Engineer: How does a small helical binder grip a site where exposed tryptophans and aliphatic side chains lie beside charged groups and a loop's polar backbone? The target is cypemycin decarboxylase from Actinomycetes.

Target sequence: MNVEPFEGAQLHLHVTGSIGAALVPWWVHWLRELNPDVVVNVSVTRSATRFLAVRSLRHLANGQVWTDSWDDSELPPEVNSGQSGESECFILFPATLDTLMRLAQGRADSPALLMLQVTNRPIVIADTLPGSNEIVESNLRVLETRSNIGFAPRVTGVRAHGRSTAEVGFNLPGAIGVANDMVRKGRPHE

Starting minibinder: GKSFRERLEDIPDNPSLNPEEILEEIFELVSEDYESFEDKAFALYILQSILKELEEEYFGYFYF

Predicted structure:
């Protein structure tokens, strides 16, 4: 597993609801230690708040932290118009099936989805899909048509006592690698 | 003695530990000093994998 620092000044994590979200505060701590000069912004869906305390993230992140709700008092004013602020990259970590299908279908019915639909900045998906079928695969292909979307590589899961292993995409270090590749490619053409 | 990485790799394979005990052992190990950002990330991957395993056994409120 290759670990590299983020090559930009500011990034945004969008956290959606799966059991892996319980570990996001640990991942934010890890990210901040590896990247002391990078501003880390975090948005959290309502479902993700069932797995983590937003208050913990406000202590750990050094950027803006908000819940993905139009009613949230911490919602940055620029997000109301779909603006991304100064973040150079967005990482969906974890990205659930629900979030990916909503994004693929062009929905903009939450502050984070509006921002993700209108941004031209890189979006890196670290997915945690429970399974697949032809509908899921069709929507993933739609996401792949957007030039600013990349996918973190999957990693092999570890099971107790050498039971069956499955690939998981919940991979922040891999997502950073993809983000860096996308940021590098954008610089020479800008 | 064993390196931090070797200790991490041994815990999931220990036949004396159930999944909850595996999580507990890894959490205790991660609370100690670690040698690298790669080793810390690997420990977090193990925690994620075991949490996913437990979720699959209990059918929670998560998406399918």
């Amino acid at each position: 597993m290759n670990v590299e620092p983020f090559e930009g000044a500011q990034l945004h994590l969008h956290v959606t609801g799966s059991i892996g979200a319980a570990l996001v505060p640990w991942w934010v701590h890890w990210l901040r230690e590896l990247n002391p000069d990078v501003v880390v912004n975090v948005s959290v869906t309502r479902s993700a708040t069932r797995f983590l305390a937003v208050r913990s993230l406000r202590h750990l992140a050094n950027g803006q932290v908000w819940t993905d709700s139009w009613d949230d008092s911490e919602l940055p004013p620029e997000v109301n118009s779909g603006q991304s602020g100064e973040s150079e990259c967005f990482i969906l970590f974890p990205a659930t099936l629900d979030t990916l299908m909503r994004l693929a279908q062009g929905r903009a019915d939450s502050p984070a989805l509006l921002m993700l639909q209108v941004t031209n900045r890189p979006i890196v998906i670290a997915d945690t899909l429970p399974g697949s079928n032809e509908i899921v695969e069709s929507n993933l292909r739609v996401l792949e048509t957007r030039s600013n979307i990349g996918f973190a590589p999957r990693v092999t899961g570890v099971r107790a006592h050498g039971r069956s292993t499955a690939e998981v995409g919940f991979n922040l270090p891999g997502a950073i690698g993809v983000a860096n590749d996308m940021v590098r490619k954008g610089r020479p053409h800008e | 003695g064993k390196s931090f990485r070797e200790r991490l790799e041994d815990i999931p394979d220990n036949p004396s530990l159930n999944p909850e005990e595996i999580l507990e052992e890894i959490f205790e190990l991660v609370s100690e000093d670690y040698e690298s950002f790669e080793d810390k990330a690997f420990a977090l991957y193990i925690l994620q994998s075991i949490l996913k395993e437990l979720e699959e056994e209990y059918f929670g409120y998560f998406y399918f």

Analyst: It has to cover greasy surface without stranding polar groups. All structures and binding changes here are computed, not measured. Each candidate is compared with the parent, the best design so far.

Engineer: If I introduce F37V, E38L and E55L, does binding go down?

Analyst: Yes, predicted binding drops sharply. In the parent, loop residues Phe37 and Glu38 lie against the target's Trp30 and Val3, respectively, and helix 3's Glu55 meets its Ile19. The candidate has no reliable placement, so the cause is unresolved.

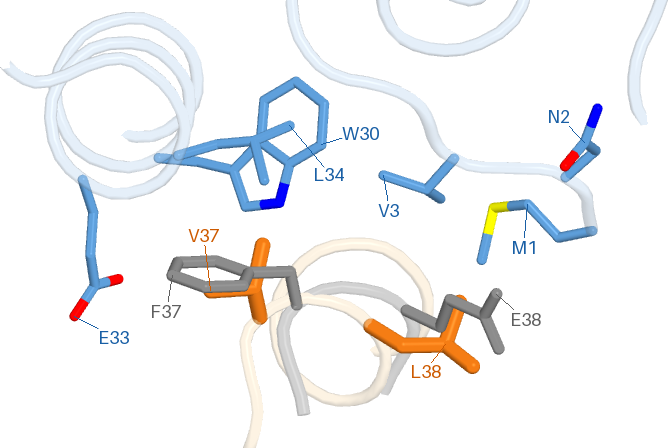
F37V and E38L near target Val3, Trp30, Glu33 and Leu34, with old side chains gray, new ones orange and target residues blue. Only one of the repeated predictions is pictured each time, with dashes for its possible hydrogen bonds; the discussion ignores those that don't recur across predictions.

Engineer: Predict the consequence of D13E, L47F and E53P.

Analyst: Probably weaker engagement, with no trustworthy pose. In the parent, Asp13 grazes target His161, Leu47 touches target Leu23, and Glu53 hydrogen-bonds to the target's Ala160 backbone. Proline cannot make that bond and may distort helix 3, though any of the substitutions could contribute.

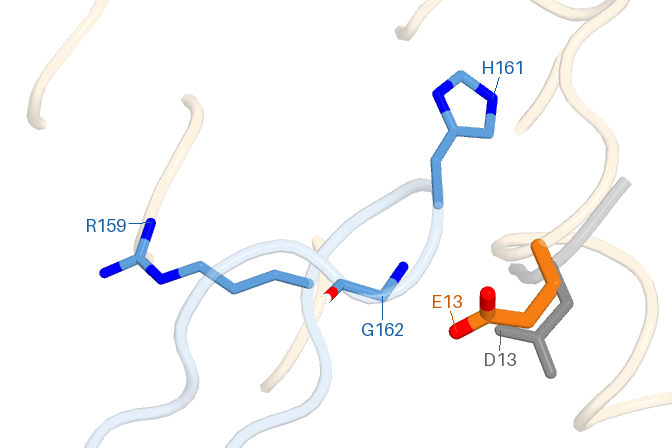
D13E, overlaid on the parent's pose, near target Arg159, His161 and Gly162.

Engineer: What would you expect from N18S, F42D and Y45F?

Analyst: Probably stronger binding, making this the new parent. On helix 3, Asp42 replaces packing against target Met1 with a hydrogen bond to its backbone. Phe45 gives up tyrosine's bond to target Asn171 but stays against Met1 and Val155, so the hydroxyl seems dispensable. Position 18 makes no lasting contact either way. The credit cannot be divided.

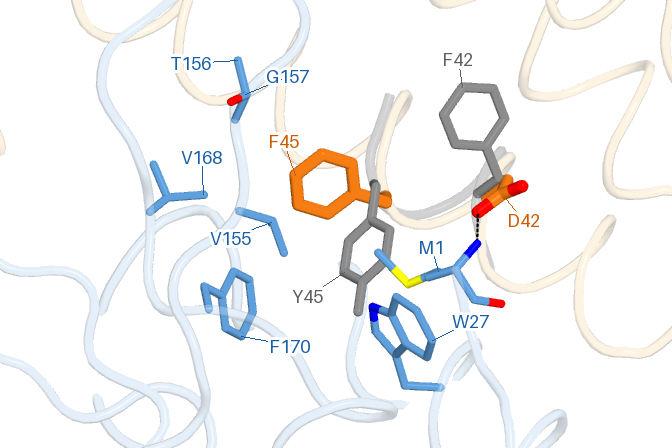
Y45F and F42D near target Met1, Trp27 and Val155.

Engineer: Do F37R, F45N and F62Y favour binding?

Analyst: They disfavour it in the prediction. Asn45 touches target Trp27 but leaves Met1 and Val155, a nonpolar patch that plausibly suits a ring better than an amide. Arg37 adds a bond to the target's Glu33 backbone, and position 62 stays unengaged.

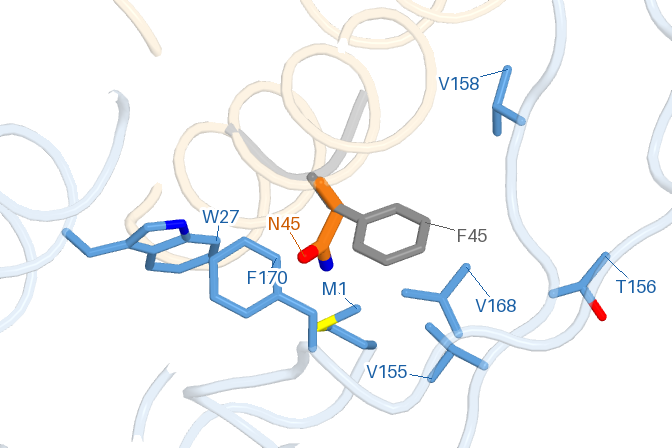
F45N near target Met1, Trp27 and Val155.

Engineer: Rate F37K alone for affinity.

Analyst: Negative, most likely. Like phenylalanine, lysine bonds through its backbone to target Trp30 and rests on Glu33 and Leu34. The contacts don't explain the loss, though a flexible, charged chain may cover this surface less well.

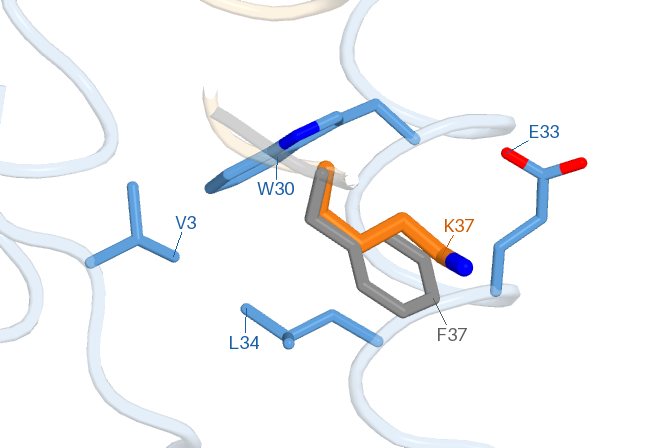
F37K near target Trp30, Glu33 and Leu34.

Engineer: Would F37H, L51R and E56R be an upgrade?

Analyst: No, a large predicted downgrade. His37 preserves the old contacts. On helix 3, however, Arg51 abandons leucine's packing on target Leu23, and Arg56 loses glutamate's salt bridge to target Arg159. Positive charge may fit poorly in both places.

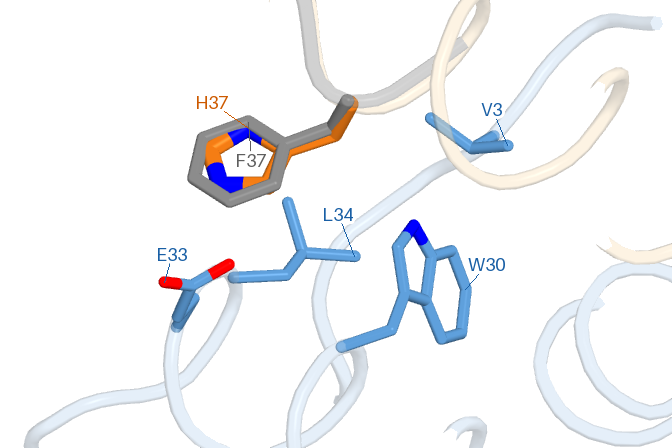
F37H near target Trp30, Glu33 and Leu34.

Engineer: Does binding fall with E38W, F45M and Q48H?

Analyst: Yes, steeply, in the prediction. Trp38 still meets target Val3, and Met45 touches more of its patch. But His48, on helix 3, loses glutamine's hydrogen bonds to target Trp27 and the Phe170 backbone. An amide can donate and accept with a reach that histidine may not match, although that substitution isn't isolated.

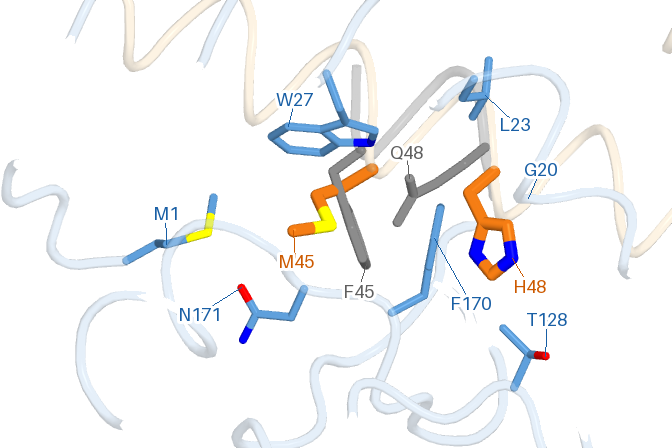
F45M and Q48H near target Met1, Trp27, Phe170 and Asn171.

Engineer: What follows from P15E?

Analyst: Probably no change in engagement, so the parent stays. This loop position goes from brushing target His161 to resting on it, and binder Glu53 gains a salt bridge to target Arg163. Extra contacts need not bring a benefit.

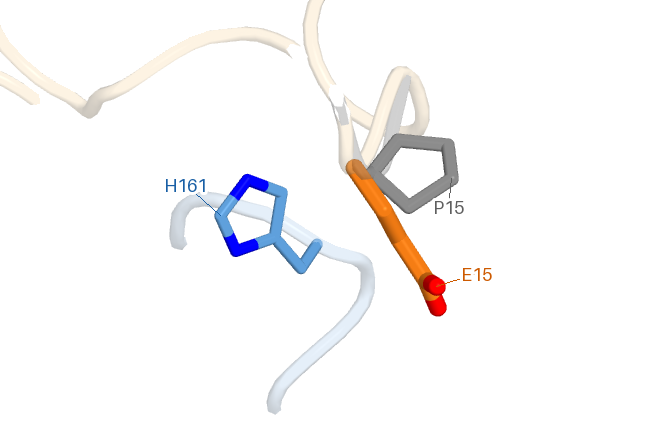
P15E beside target His161.

Engineer: What should F27M, L47A and Y63S do?

Analyst: Probably strengthen binding, and all are carried forward. Met27 on helix 2 keeps phenylalanine's contacts with target Leu23 and Trp26, Ala47 still reaches that leucine, and position 63 remains unengaged. Less bulk may let the helices settle better, but the contacts show no clear cause.

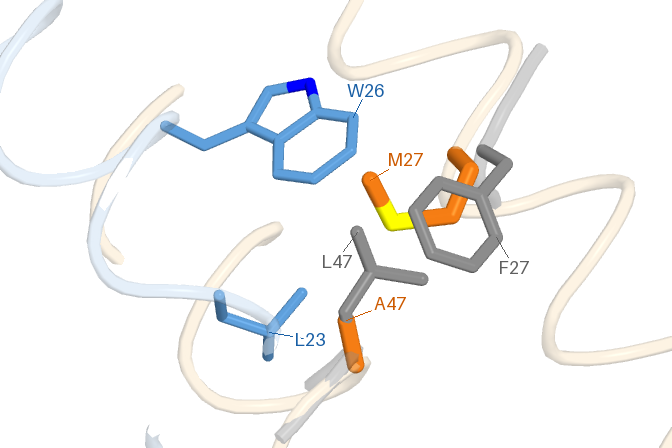
F27M and L47A against target Leu23 and Trp26.

Engineer: Comment on Y34Q, E53L and E55K.

Analyst: They strongly disfavour predicted binding, leaving no dependable pose. In the parent, helix 2's Tyr34 hydrogen-bonds to target Glu33, Glu53 bonds to the target's Ala160 backbone beside Arg159, and Glu55 touches target Ile19. Removing acids near an arginine could hurt, but that is inference.

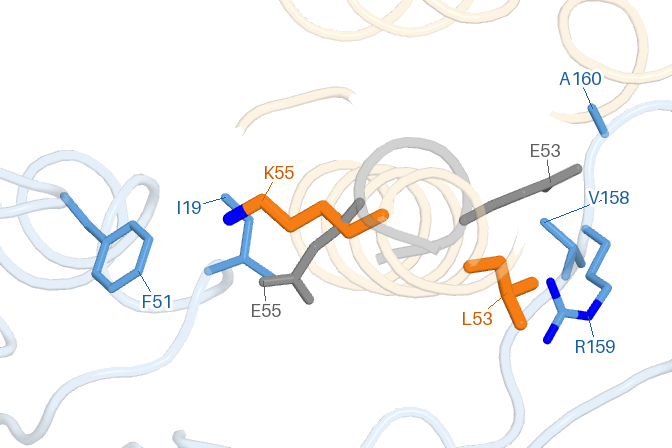
E53L and E55K, overlaid on the parent's pose, near target Ile19, Arg159 and Ala160.

Engineer: Is F37G positive, negative or null for affinity?

Analyst: Strongly negative, most likely. Glycine loses the ring's packing on target Trp30, Glu33 and Leu34, along with the backbone bond. The binder shifts, and its Pro12 and Leu17 let go of target His161. The ring apparently helps anchor the parent's pose, and glycine may also loosen the loop.

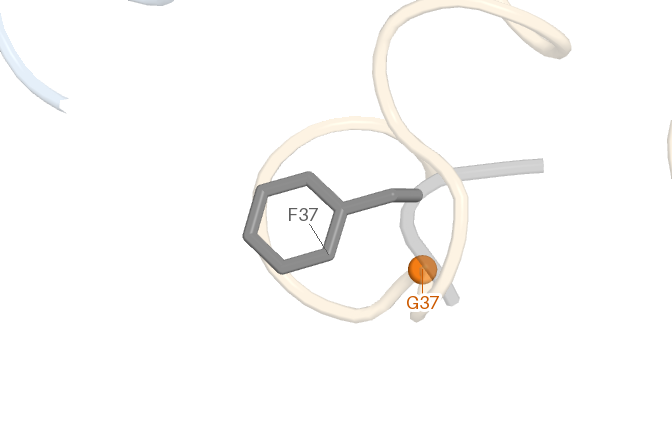
F37G, with the old binder overlaid on the new pose and no target residue near enough to draw.

Engineer: Suppose someone swaps in S31A. Is that an upgrade?

Analyst: Yes, a predicted upgrade, and the new parent. Serine had no stable contact, whereas alanine sits against target Trp26. A methyl group suits an indole face and favours helix formation, either of which could help. The binder also shifts: its Pro12 and Leu17 release target His161, while Arg5 and Glu9 on helix 1 bond to the target's backbone at Val158 and Ala160, respectively.

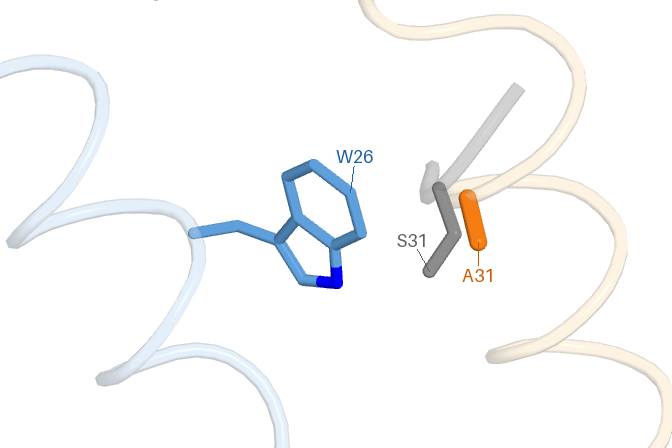
S31A beside target Trp26, with the old binder overlaid on the new pose.

Engineer: If I add V30Y, Y34M and F62W, does binding go down?

Analyst: Yes, it is predicted to drop. Tyr30 stays on target Trp26 and adds a bond to His29, but Met34 loses tyrosine's hold on target Trp26, His29 and Glu33. In the binder's tail, Trp62 keeps target Phe51 but loses Ile19. The pose moves, undoing the Arg5 and Glu9 bonds. These losses plausibly outweigh the gains.

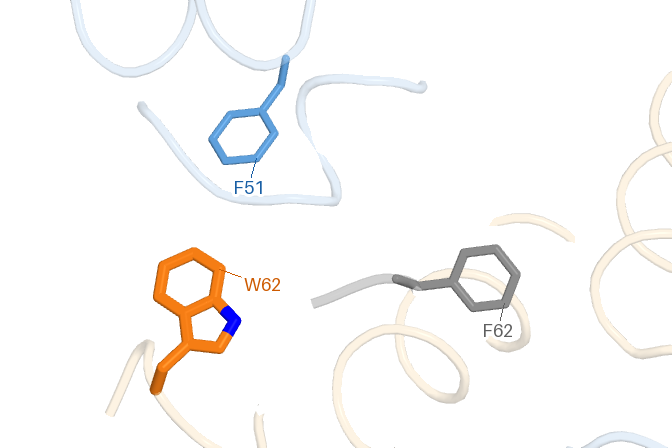
F62W beside target Phe51, with the old binder overlaid on the new pose.

Engineer: Predict engagement with S49N, E55R and F64H.

Analyst: Probably much weaker. Position 49 on helix 3 only skims the target before and after, and Arg55 still touches target Ile19. His64 loses phenylalanine's packing on target Arg50. As the pose shifts, the binder's Tyr61 also releases Arg50 and its Phe62 leaves Ile19, suggesting that the tail's grip matters.

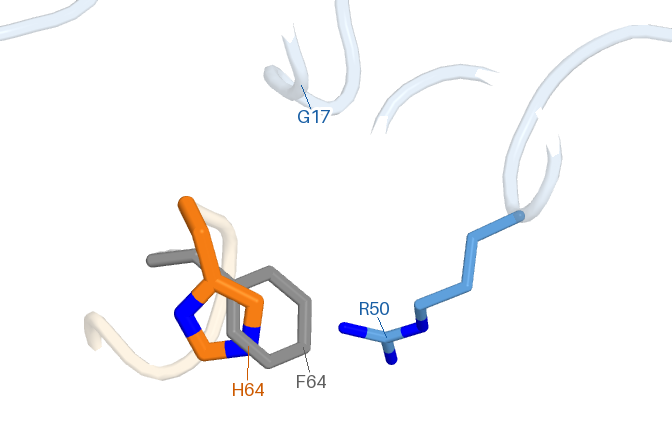
F64H near target Gly17 and Arg50.

Engineer: What do you expect of V30F, L44M and S49V?

Analyst: Probably weaker binding. Each touches more of the target: Phe30 adds Leu23, Met44 adds Trp30, and Val49 settles on Gly157 and Arg159. Yet the binder's Ala31, Ala41 and Lys52 lose target Trp26, Trp30 and Val168, respectively. The added bulk may displace its neighbours.

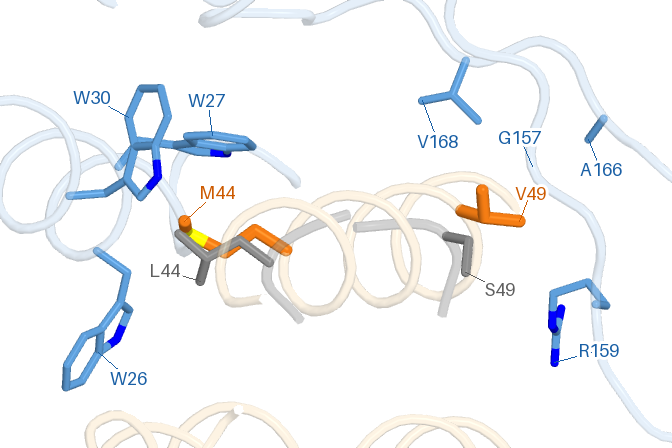
L44M and S49V near target Trp26, Trp27, Trp30, Gly157 and Arg159.

Engineer: Which design comes out best?

Analyst: The one carrying N18S, F27M, S31A, F42D, Y45F, L47A and Y63S. It is predicted to bind far better than the start, with a confidently modelled interface.

Final sequence: GKSFRERLEDIPDNPSLSPEEILEEIMELVAEDYESFEDKADALFIAQSILKELEEEYFGYFSF

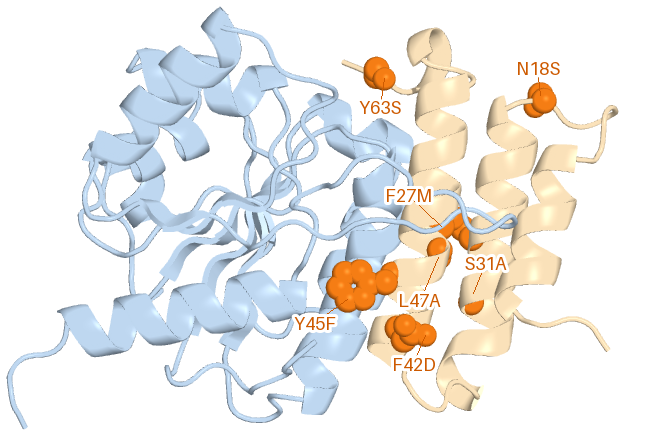
The final complex, with the target pale blue, the binder pale orange and substituted side chains as orange spheres.

Engineer: So what does this target want from a binder?

Analyst: The predictions favor a closely fitted nonpolar core. The binder's Val30, Ala31, Ala41 and Leu44 cover the target's tryptophans, its Met27, Ala47 and Leu51 meet target Leu23, and its Phe45 fills the patch around target Met1 and Val155. Aromatics at binder positions 62 and 64 reach target Phe51 and Arg50.

Around that core, they favor well-placed polar partners: Tyr34 for target Glu33, Gln48 for the target's Phe170 backbone, Glu53 for target Arg159, and Arg5 and Glu9 for the backbone flanking that arginine. Phe37 is worth keeping, since every candidate replacing it fares worse, although it makes no steady contact in the final pose. Most other preferences rest on grouped substitutions and are less certain, but they argue against removing acids near target Arg159, putting charge on the nonpolar face, or adding bulk just to gain contacts.